# Antibody design against a DUF1918 domain-containing protein

The target is a DUF1918 domain-containing protein from Agromyces, and the sequence used may represent one domain of it. The binding site spans several strands and their adjoining loops, presenting aromatic and aliphatic side chains among polar groups and arginines. The binder is an antibody Fv.

Target sequence: MEVIELRQTRELAAGDTLVNVHGRRFEVTKLVRVGRGIRVHYLTPEGDPGFFTAAPDAMSRVAAPIVVGSHAA

Starting heavy (VH) and light (VL) chains: VH: QVQLQQSGTELKKPGASVKISCKATGYDVVDYKMEWIKQRPGHGLEWIGEIFAQFDVINYNENFKGKATFTANTSSNTVYMQLSSLTSEDSAVYYCARQDSYNYLDYWGQGTLVTVSA VL: DIVMTQSQKFMSTSVGDRVSVTCKASQNVDDWLAWYQEKPGQSPKTLIYSTSNRHSGVPDRFTGSASGTDFTLTITNVQSEDLAEYFCQQGYDYLLTFGGGTKLEIK

Structure prediction before any mutation:
């Protein structure tokens, strides 16, 4: 199960899934510090590389797992 | 083909706000960053900031935080910039421009003149 | 901030000449450098991206080059329609910055 959350750029990691407003999923592949920003590299659903550079505290849409059952039904 | 159509000239009084639209045709605004640029004689081109609607990522130039706010309406393929608390220093031509994957501005809007006077 | 400096504010030339517009970055920007042309009464147009690649429809008399952090836009066989202001722009950082511009006048 997954929810969409806003996450700061500095909190992204390789393997995270970015989700656009159309529900398309983009896999983060690496993060590189560039000047005052962070360059976030990703793969499109088609497997093509892309990136954006953002301030460390800028927010993005991330698919995140919900931890269920850990609280015992 | 790709076109960026901006809203028209604005005449405002100090303290008001203005919202400039940038309607894209020929592509989905979600797929590319949209940049906002200020131009005044003697001040060259100033980057205000950008919105990447793909992931709801917004970056502001520090000098424009609190002055400019970006939003997007993806169903109308339109990006907006609102300028608040206008002063005479905000009198300028404002451009929207699309950023290509090589971080250059491949298409520019026609510009929106904002004039702030008492 | 990455400062882009175009030290010459004005340049004057004649049709048929060769002219070079220069731009210096305050730090390494790799090849993330673009050049724009703004003709009177028109919005800017893209000439060069990634230091040396011409944008679609740009005549081959416009060329871009670099040495370290010194970038050059060269216009050969200058035409009267080249009357414009020329700006460089770095895209290395998310914080885009522009040179101050160089106005080219054609005698």
């Amino acid at each position: 199960m997954e929810v969409i959350e806003l996450r700061q750029t500095r909190e992204l990691a390789a393997g995270d899934t970015l989700v656009n407003v159309h529900g398309r999923r983009f896999e983060v592949t690496k993060l590189v510090r560039v000047g005052r920003g962070i360059r976030v590299h990703y793969l499109t659903p088609e497997g093509d590389p892309g990136f954006f550079t953002a301030a460390p505290d800028a927010m993005s849409r991330v698919a995140a797992p919900i931890v269920v059952g850990s609280h015992a039904a | 083909q790709v076109q960026l159509q901006q809203s028209g000239t604005e005449l405002k009084k100090p303290g008001a706000s203005v919202k400039i639209s940038c309607k894209a045709t020929g592509y989905d605004v979600v797929d590319y960053k949209m940049e906002w640029i200020k131009q005044r004689p003697g001040h060259g081109l100033e980057w205000i900031g950008e919105i990447f609607a793909q992931f709801d990522v917004i970056n502001y130039n520090e000098n424009f935080k609190g002055k400019a706010t970006f939003t997007a309406n993806t169903s109308s393929n339109t990006v907006y910039m609102q300028l608040s608390s206008l002063t005479s220093e905000d009198s300028a031509v404002y451009y929207c421009a699309r950023q290509d994957s090589y971080n250059y501005l491949d298409y520019w809007g026609q510009g929106t003149l904002v004039t702030v006077s008492a | 901030d990455i400062v882009m400096t175009q030290s010459q504010k004005f340049m004057s030339t004649s049709v048929g000449d060769r002219v070079s517009v220069t731009c210096k970055a305050s730090q390494n920007v790799d090849d993330w450098l673009a050049w724009y042309q703004e003709k009177p009464g028109q919005s800017p147009k893209t000439l060069i991206y990634s230091t040396s690649n011409r944008h679609s429809g740009v005549p081959d008399r416009f060329t871009g080059s670099a040495s370290g952090t010194d970038f050059t836009l060269t216009i050969t066989n200058v035409q009267s329609e080249d009357l414009a202001e020329y700006f460089c722009q770095q895209g290395y950082d998310y914080l885009l910055t522009f040179g101050g511009g160089t106005k080219l006048e054609i005698k």

All structures and binding outcomes described here come from computation rather than measurement. Binder residues are labelled heavy or light, and numbering runs sequentially along each chain instead of following an antibody scheme. Each round modifies the current lead, the best design so far, and is compared with it.

## Round 1: heavy N103P and light N53T

Together, heavy N103P and light N53T are predicted to boost binding. Heavy N103, in CDR-H3, rests against target F51, which proline only grazes. Light position 53, in CDR-L2, has no stable contact before or after. The contacts do not explain the gain; proline may stiffen its loop, but neither replacement is tested alone. Both enter the current lead.

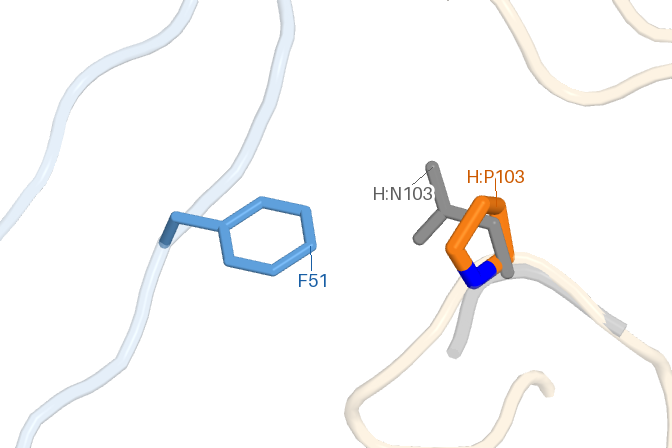
Heavy N103P beside target F51, with the old side chain in gray, the new one in orange and target residues in blue. These views use one predicted model apiece and draw its polar contacts as dashes; the text goes by what most predictions agree on, which may be fewer bonds.

## Round 2: heavy V30I

Lengthening a CDR-H1 side chain with heavy V30I is predicted to boost binding. Valine packs against target N20, V21 and H22, whereas isoleucine only brushes N20 and H22. Heavy D28 also loses its hydrogen bond to target H22, and heavy D56 its salt bridge to target R61. These losses leave the improvement unexplained. Isoleucine is carried forward.

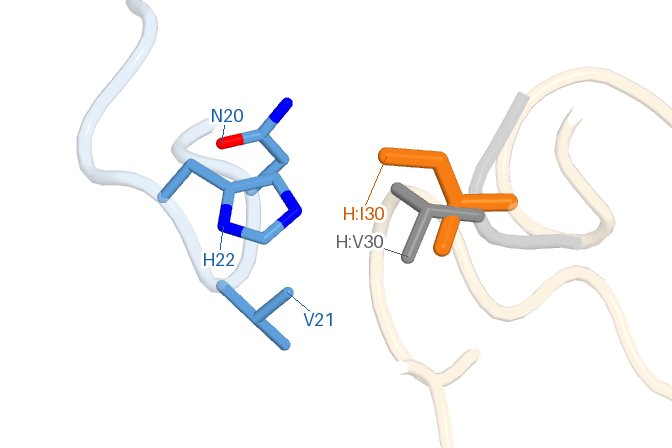
Heavy V30I with target N20, V21 and H22.

## Round 3: light Y94L

Light Y94L, in CDR-L3, is predicted to diminish binding sharply. Tyrosine lies across target G37, T53, A54 and A55, but leucine reaches only T53. Two hydrogen bonds from the heavy chain to the target backbone also disappear. Small target residues probably form a shallow surface that a broad ring covers better than a branched side chain. Tyrosine stays.

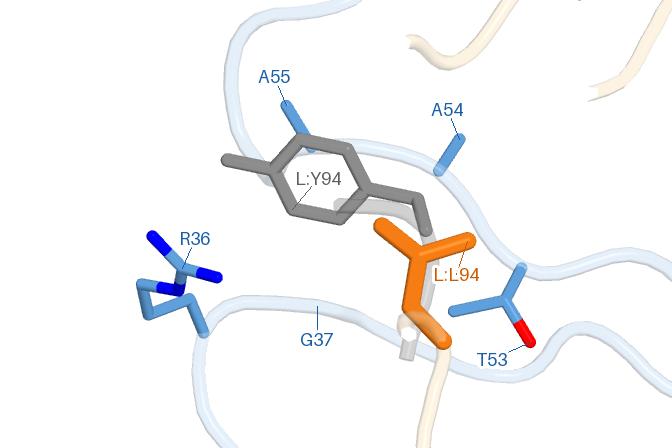
Light Y94L with target R36, G37, T53, A54 and A55.

## Round 4: heavy V57S

A large drop in binding is predicted for heavy V57S, in CDR-H2. Valine nestles against target F52 and S60, while serine makes only glancing contacts, and nearby heavy N59 loses its hydrogen bond to the target T53 backbone. A small polar group seems a poor substitute for nonpolar bulk beside the phenyl ring. The replacement is discarded.

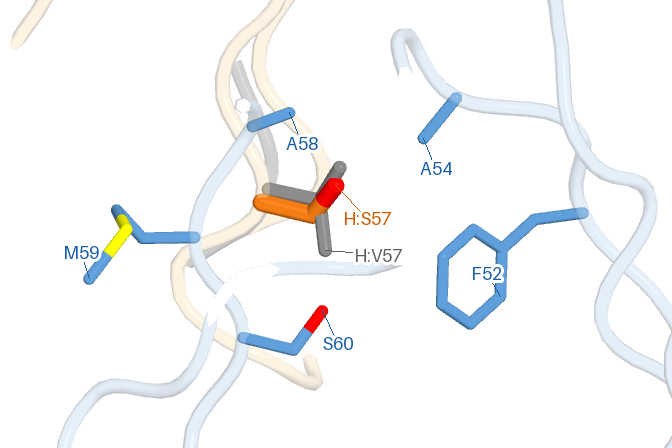
Heavy V57S with target F52, A54, A58, M59 and S60.

## Round 5: heavy F55Y

Adding a hydroxyl through heavy F55Y is predicted to diminish binding severely. The CDR-H2 phenylalanine sits among target L18, V19, F26, Y42 and F52, and its backbone hydrogen-bonds to that of target R61. With tyrosine, the complex cannot be modelled reliably. This largely hydrophobic pocket may lack room or a partner for the hydroxyl. Phenylalanine is retained.

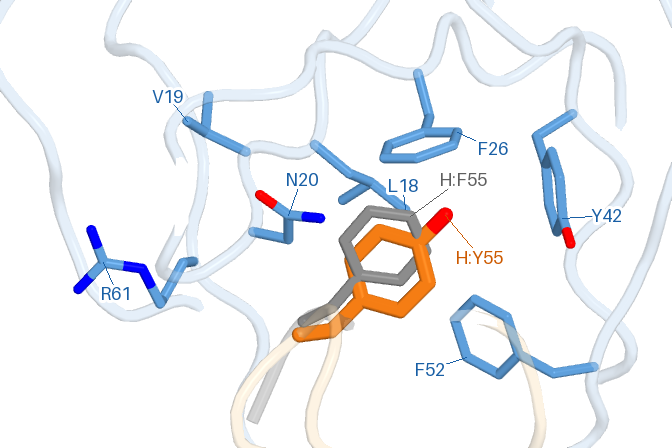
Heavy F55Y with target L18, V19, N20, F26, Y42, F52 and R61.

## Round 6: heavy Q54M and heavy S101D

The combination of heavy Q54M and heavy S101D is predicted to diminish binding greatly. In CDR-H2, glutamine hydrogen-bonds to target N20 and packs against N20 and F26; methionine lacks the amide and touches them only lightly. Heavy position 101, in CDR-H3, skims target F51 either way. The missing hydrogen bond is a plausible cause, though the added charge could contribute. Neither replacement is kept.

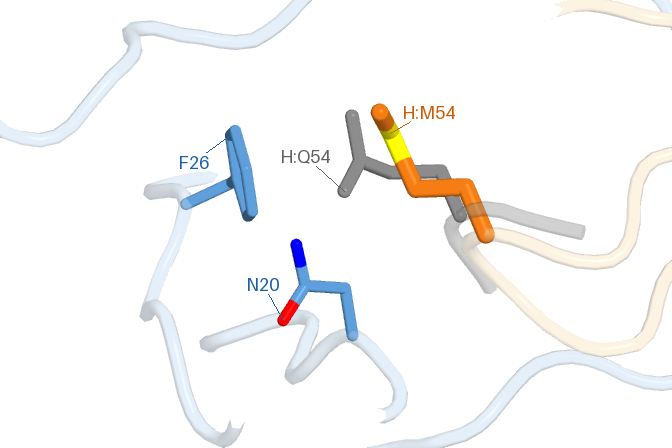
Heavy Q54M with target N20 and F26.

## Round 7: heavy A53K and heavy V57A

Heavy A53K with heavy V57A, both in CDR-H2, is predicted to diminish binding substantially. Lysine loses the original alanine's faint contact with target V21, and the shortened heavy position 57 no longer reaches target F52 or S60. That lost packing echoes round 4, although the bulky lysine may also disturb the loop. The current lead stands.

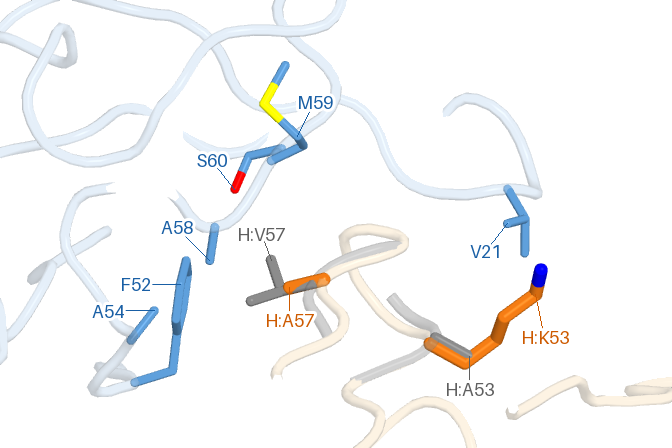
Heavy V57A and heavy A53K with target V21, F52, A54, A58, M59 and S60.

## Round 8: heavy I30S and light Y94I

Predicted binding falls steeply with heavy I30S and light Y94I. Serine gives up the slight contacts of heavy I30 with target N20 and H22. Light I94 holds target T53 and A54 but misses G37 and A55. As in round 3, an aliphatic side chain covers less than the ring, though here the two effects cannot be separated. Both replacements are dropped.

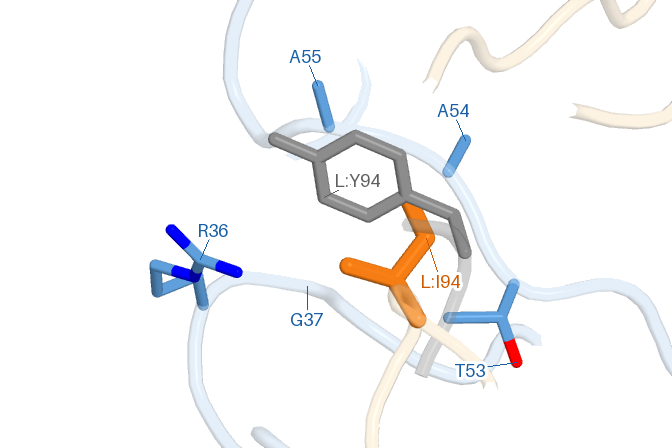
Light Y94I with target R36, G37, T53, A54 and A55.

## Round 9: heavy K33Y and heavy S101T

Pairing heavy K33Y with heavy S101T is predicted to diminish binding. In CDR-H1, tyrosine preserves the lysine's hydrogen bond to the target T53 backbone and adds packing on target F52. Threonine, like serine, merely grazes target F51. Elsewhere, light W32 and light Y92 lose contacts with target F51 and R39, respectively, so the ring may shift the fit, but the cause is uncertain. The pair is set aside.

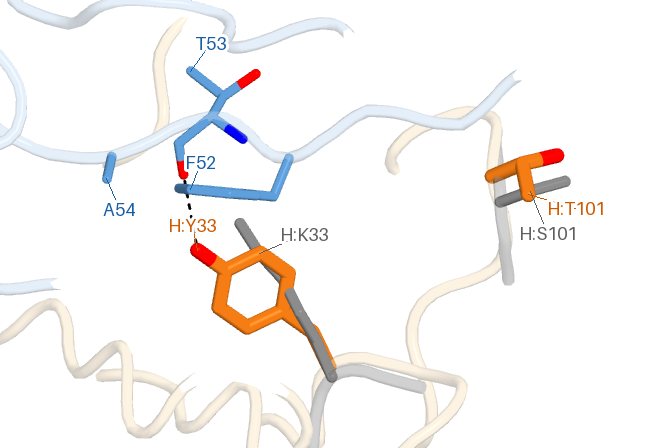
Heavy K33Y and heavy S101T with target F52, T53 and A54.

## Round 10: light W32F and light Y92D

Light W32F and light Y92D are jointly predicted to diminish binding. The CDR-L1 tryptophan leans on target F51, with which phenylalanine makes no lasting contact. In CDR-L3, tyrosine packs against target V34 and hydrogen-bonds through its backbone to target R39; aspartate loses that bond and scarcely meets V34. A carboxylate may suit this nonpolar neighbour poorly, but its effect is not isolated. Neither is adopted.

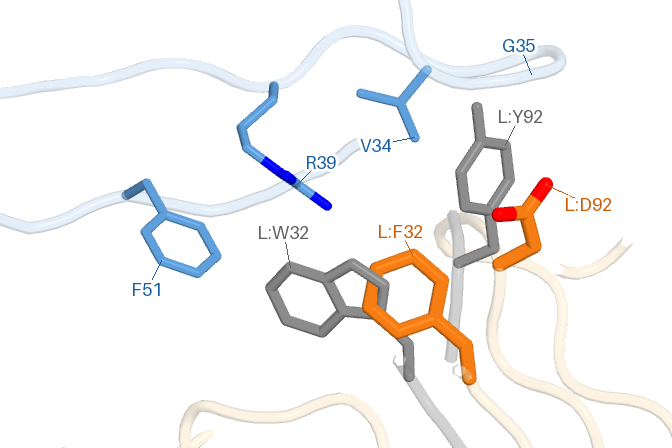
Light Y92D and light W32F with target V34, G35, R39 and F51.

## Round 11: heavy V57S and light Y92S

Heavy V57S, now accompanied by light Y92S, is again predicted to diminish binding strongly. Heavy S57 gives up the close fit against target F52 and S60. Light S92 only brushes target V34 and G35, without the bond to R39. Since heavy V57S alone causes a large predicted loss, this round says little about light position 92. The current lead is unchanged.

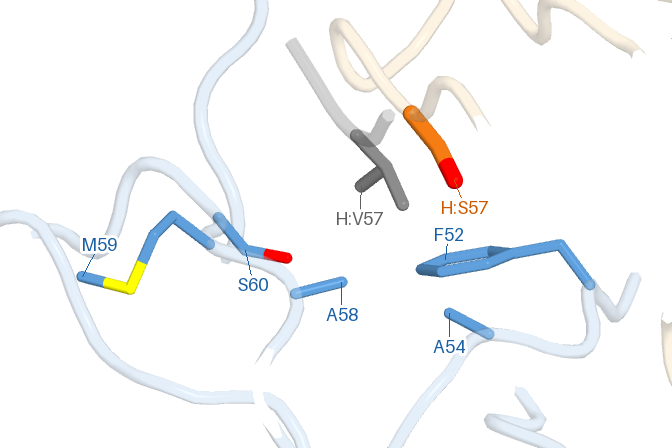
Heavy V57S with target F52, A54, A58, M59 and S60.

## Round 12: heavy I58M and light D93T

Introducing heavy I58M and light D93T is predicted to diminish binding. The CDR-H2 position has only marginal contact with target A58 in either form. In CDR-L3, aspartate packs on target V34 and hydrogen-bonds to the target R36 backbone, whereas threonine just grazes V34 and T53. The shorter side chain may fail to reach that backbone, although the pairing leaves this unproven. Both original residues stay.

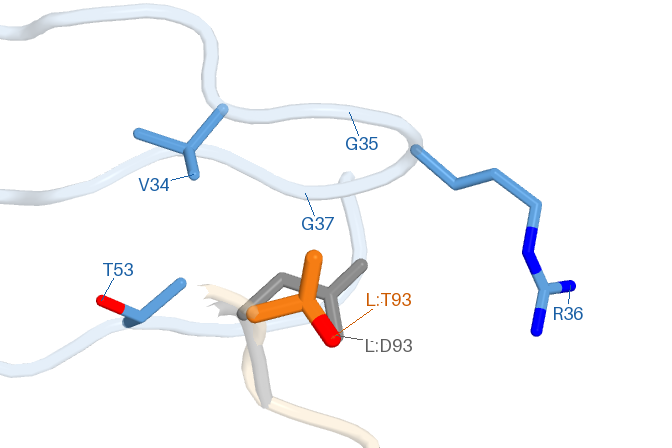
Light D93T with target V34, G35, R36, G37 and T53.

## Round 13: heavy D56S

Heavy D56S, in CDR-H2, is predicted to leave binding essentially unchanged. Aspartate and serine both lie against target R61. The current lead already lacks the starting salt bridge there, which may explain why removing the charge costs so little. With no clear gain, serine is not adopted.

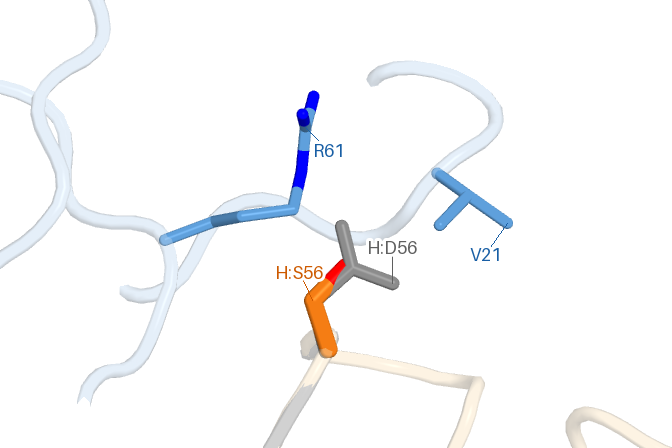
Heavy D56S with target V21 and R61.

## Round 14: heavy Q54L

On its own, heavy Q54L is predicted to diminish binding by a wide margin. Leucine preserves packing against target N20 and F26 but cannot hydrogen-bond to N20. Together with the methionine of round 6, this suggests that hydrophobic contact cannot replace the pairing of two amides. Glutamine remains.

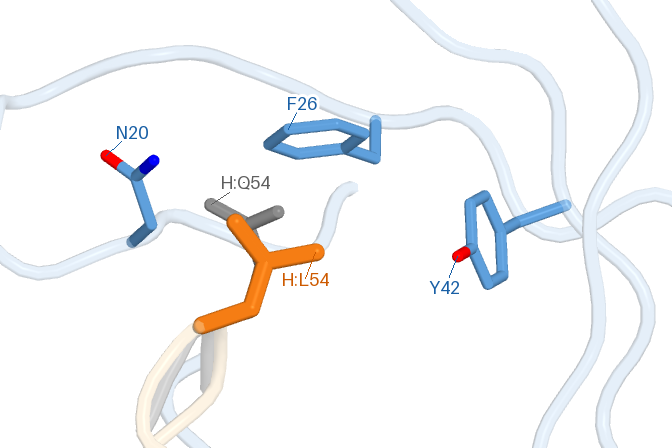
Heavy Q54L with target N20, F26 and Y42.

## Round 15: heavy I30E and heavy V57L

Heavy I30E combined with heavy V57L is predicted to diminish binding considerably. Glutamate replaces a weak contact with packing and a hydrogen bond to target H22. Leucine keeps target F52 but loses S60, and heavy F55 loses its backbone bond to target R61. Valine's compact, β-branched shape may matter as well as its hydrophobicity, though glutamate could share responsibility. Neither replacement is retained.

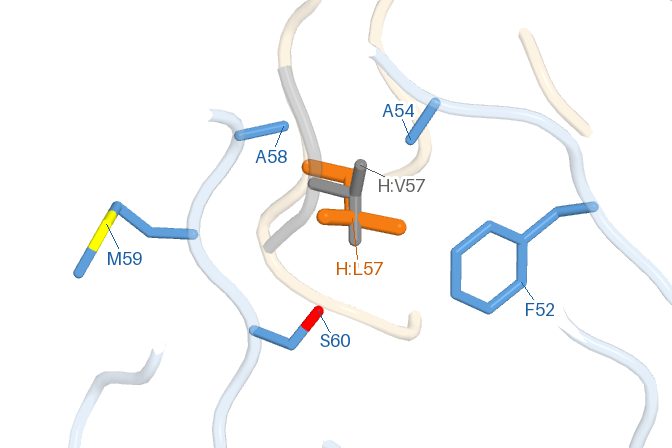
Heavy V57L with target F52, A54, A58, M59 and S60.

## Round 16: heavy D56V and light W32A

Heavy D56V and light W32A together are predicted to boost binding. Valine, like aspartate, packs against target R61, while alanine surrenders the tryptophan's contact with target F51. Heavy Q54 gains a backbone hydrogen bond with target V21, heavy F55 reaches target N20, and light Y92 reaches target G35. The backbone bonds from heavy F55 to target R61 and light Y92 to target R39 disappear.

The binder may settle differently without the bulky indole, but similar gains appear in round 13 without benefit, and neither replacement can be credited alone. Both join the current lead.

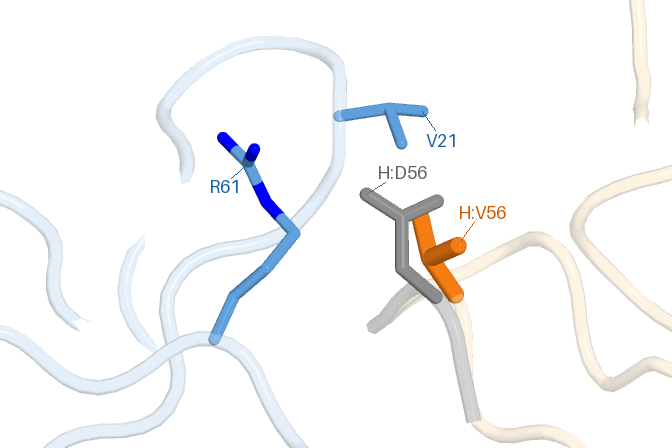
Heavy D56V with target V21 and R61.

## Round 17: light Y92M

Little change in binding is predicted for light Y92M. Tyrosine covers target V34 and G35, whereas methionine only brushes V34. The ring therefore appears dispensable in the current lead, where this position no longer bonds to target R39. Tyrosine stays, since methionine offers no advantage.

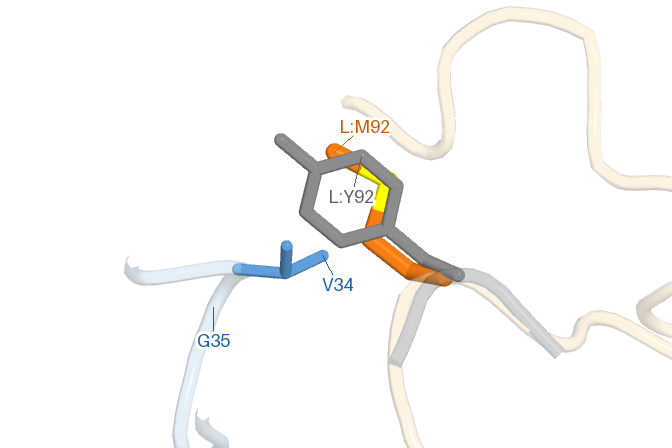
Light Y92M with target V34 and G35.

## Round 18: heavy K33T

Heavy K33T is predicted neither to boost nor to diminish binding appreciably. Threonine loses the lysine's hydrogen bond to the target T53 backbone and has no persistent contact. Heavy Q54 regains target F26, while heavy V56 leaves target R61. The lysine's bond seems to contribute little, or its loss is offset. The current lead is retained.

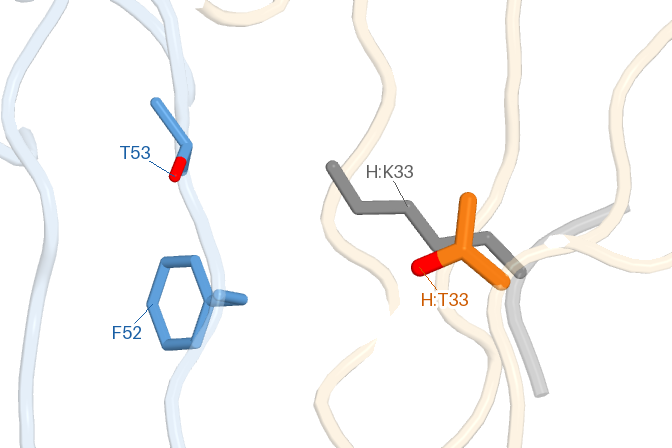
Heavy K33T with target F52 and T53.

## The final design and what the target favors

The best design is that of round 16, carrying heavy V30I, D56V and N103P with light W32A and N53T. Its interface is modelled with confidence, and it is predicted to bind far better than the starting antibody.

Final sequences: VH: QVQLQQSGTELKKPGASVKISCKATGYDVIDYKMEWIKQRPGHGLEWIGEIFAQFVVINYNENFKGKATFTANTSSNTVYMQLSSLTSEDSAVYYCARQDSYPYLDYWGQGTLVTVSA VL: DIVMTQSQKFMSTSVGDRVSVTCKASQNVDDALAWYQEKPGQSPKTLIYSTSTRHSGVPDRFTGSASGTDFTLTITNVQSEDLAEYFCQQGYDYLLTFGGGTKLEIK

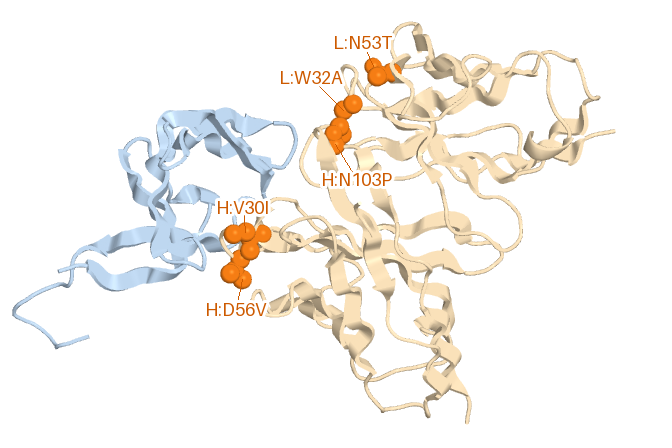
The final complex, with the target in pale blue, the binder in pale orange and side chains that differ from the start as orange spheres.

The predictions favor an interface centred on CDR-H2 and CDR-L3. Heavy position 55 calls for phenylalanine in the pocket around target L18, F26, Y42 and F52, heavy 54 for an amide that can bond to target N20, and heavy 57 for a compact valine against target F52 and S60. Light 94 favors a broad tyrosine ring over target G37 and T53 to A55. Less directly, the evidence supports aspartate at light 93 for the target R36 backbone. Heavy N59 also bonds to the target backbone, but is never varied.

Around this core, isoleucine is preferred to valine at heavy 30, heavy 56 needs no negative charge, and light 32 needs no large ring. Heavy 33 tolerates threonine, and light 92 tolerates methionine. The predictions argue against a hydroxyl on the heavy 55 ring, a purely hydrophobic side chain at heavy 54, a small polar one at heavy 57, and an aliphatic one at light 94.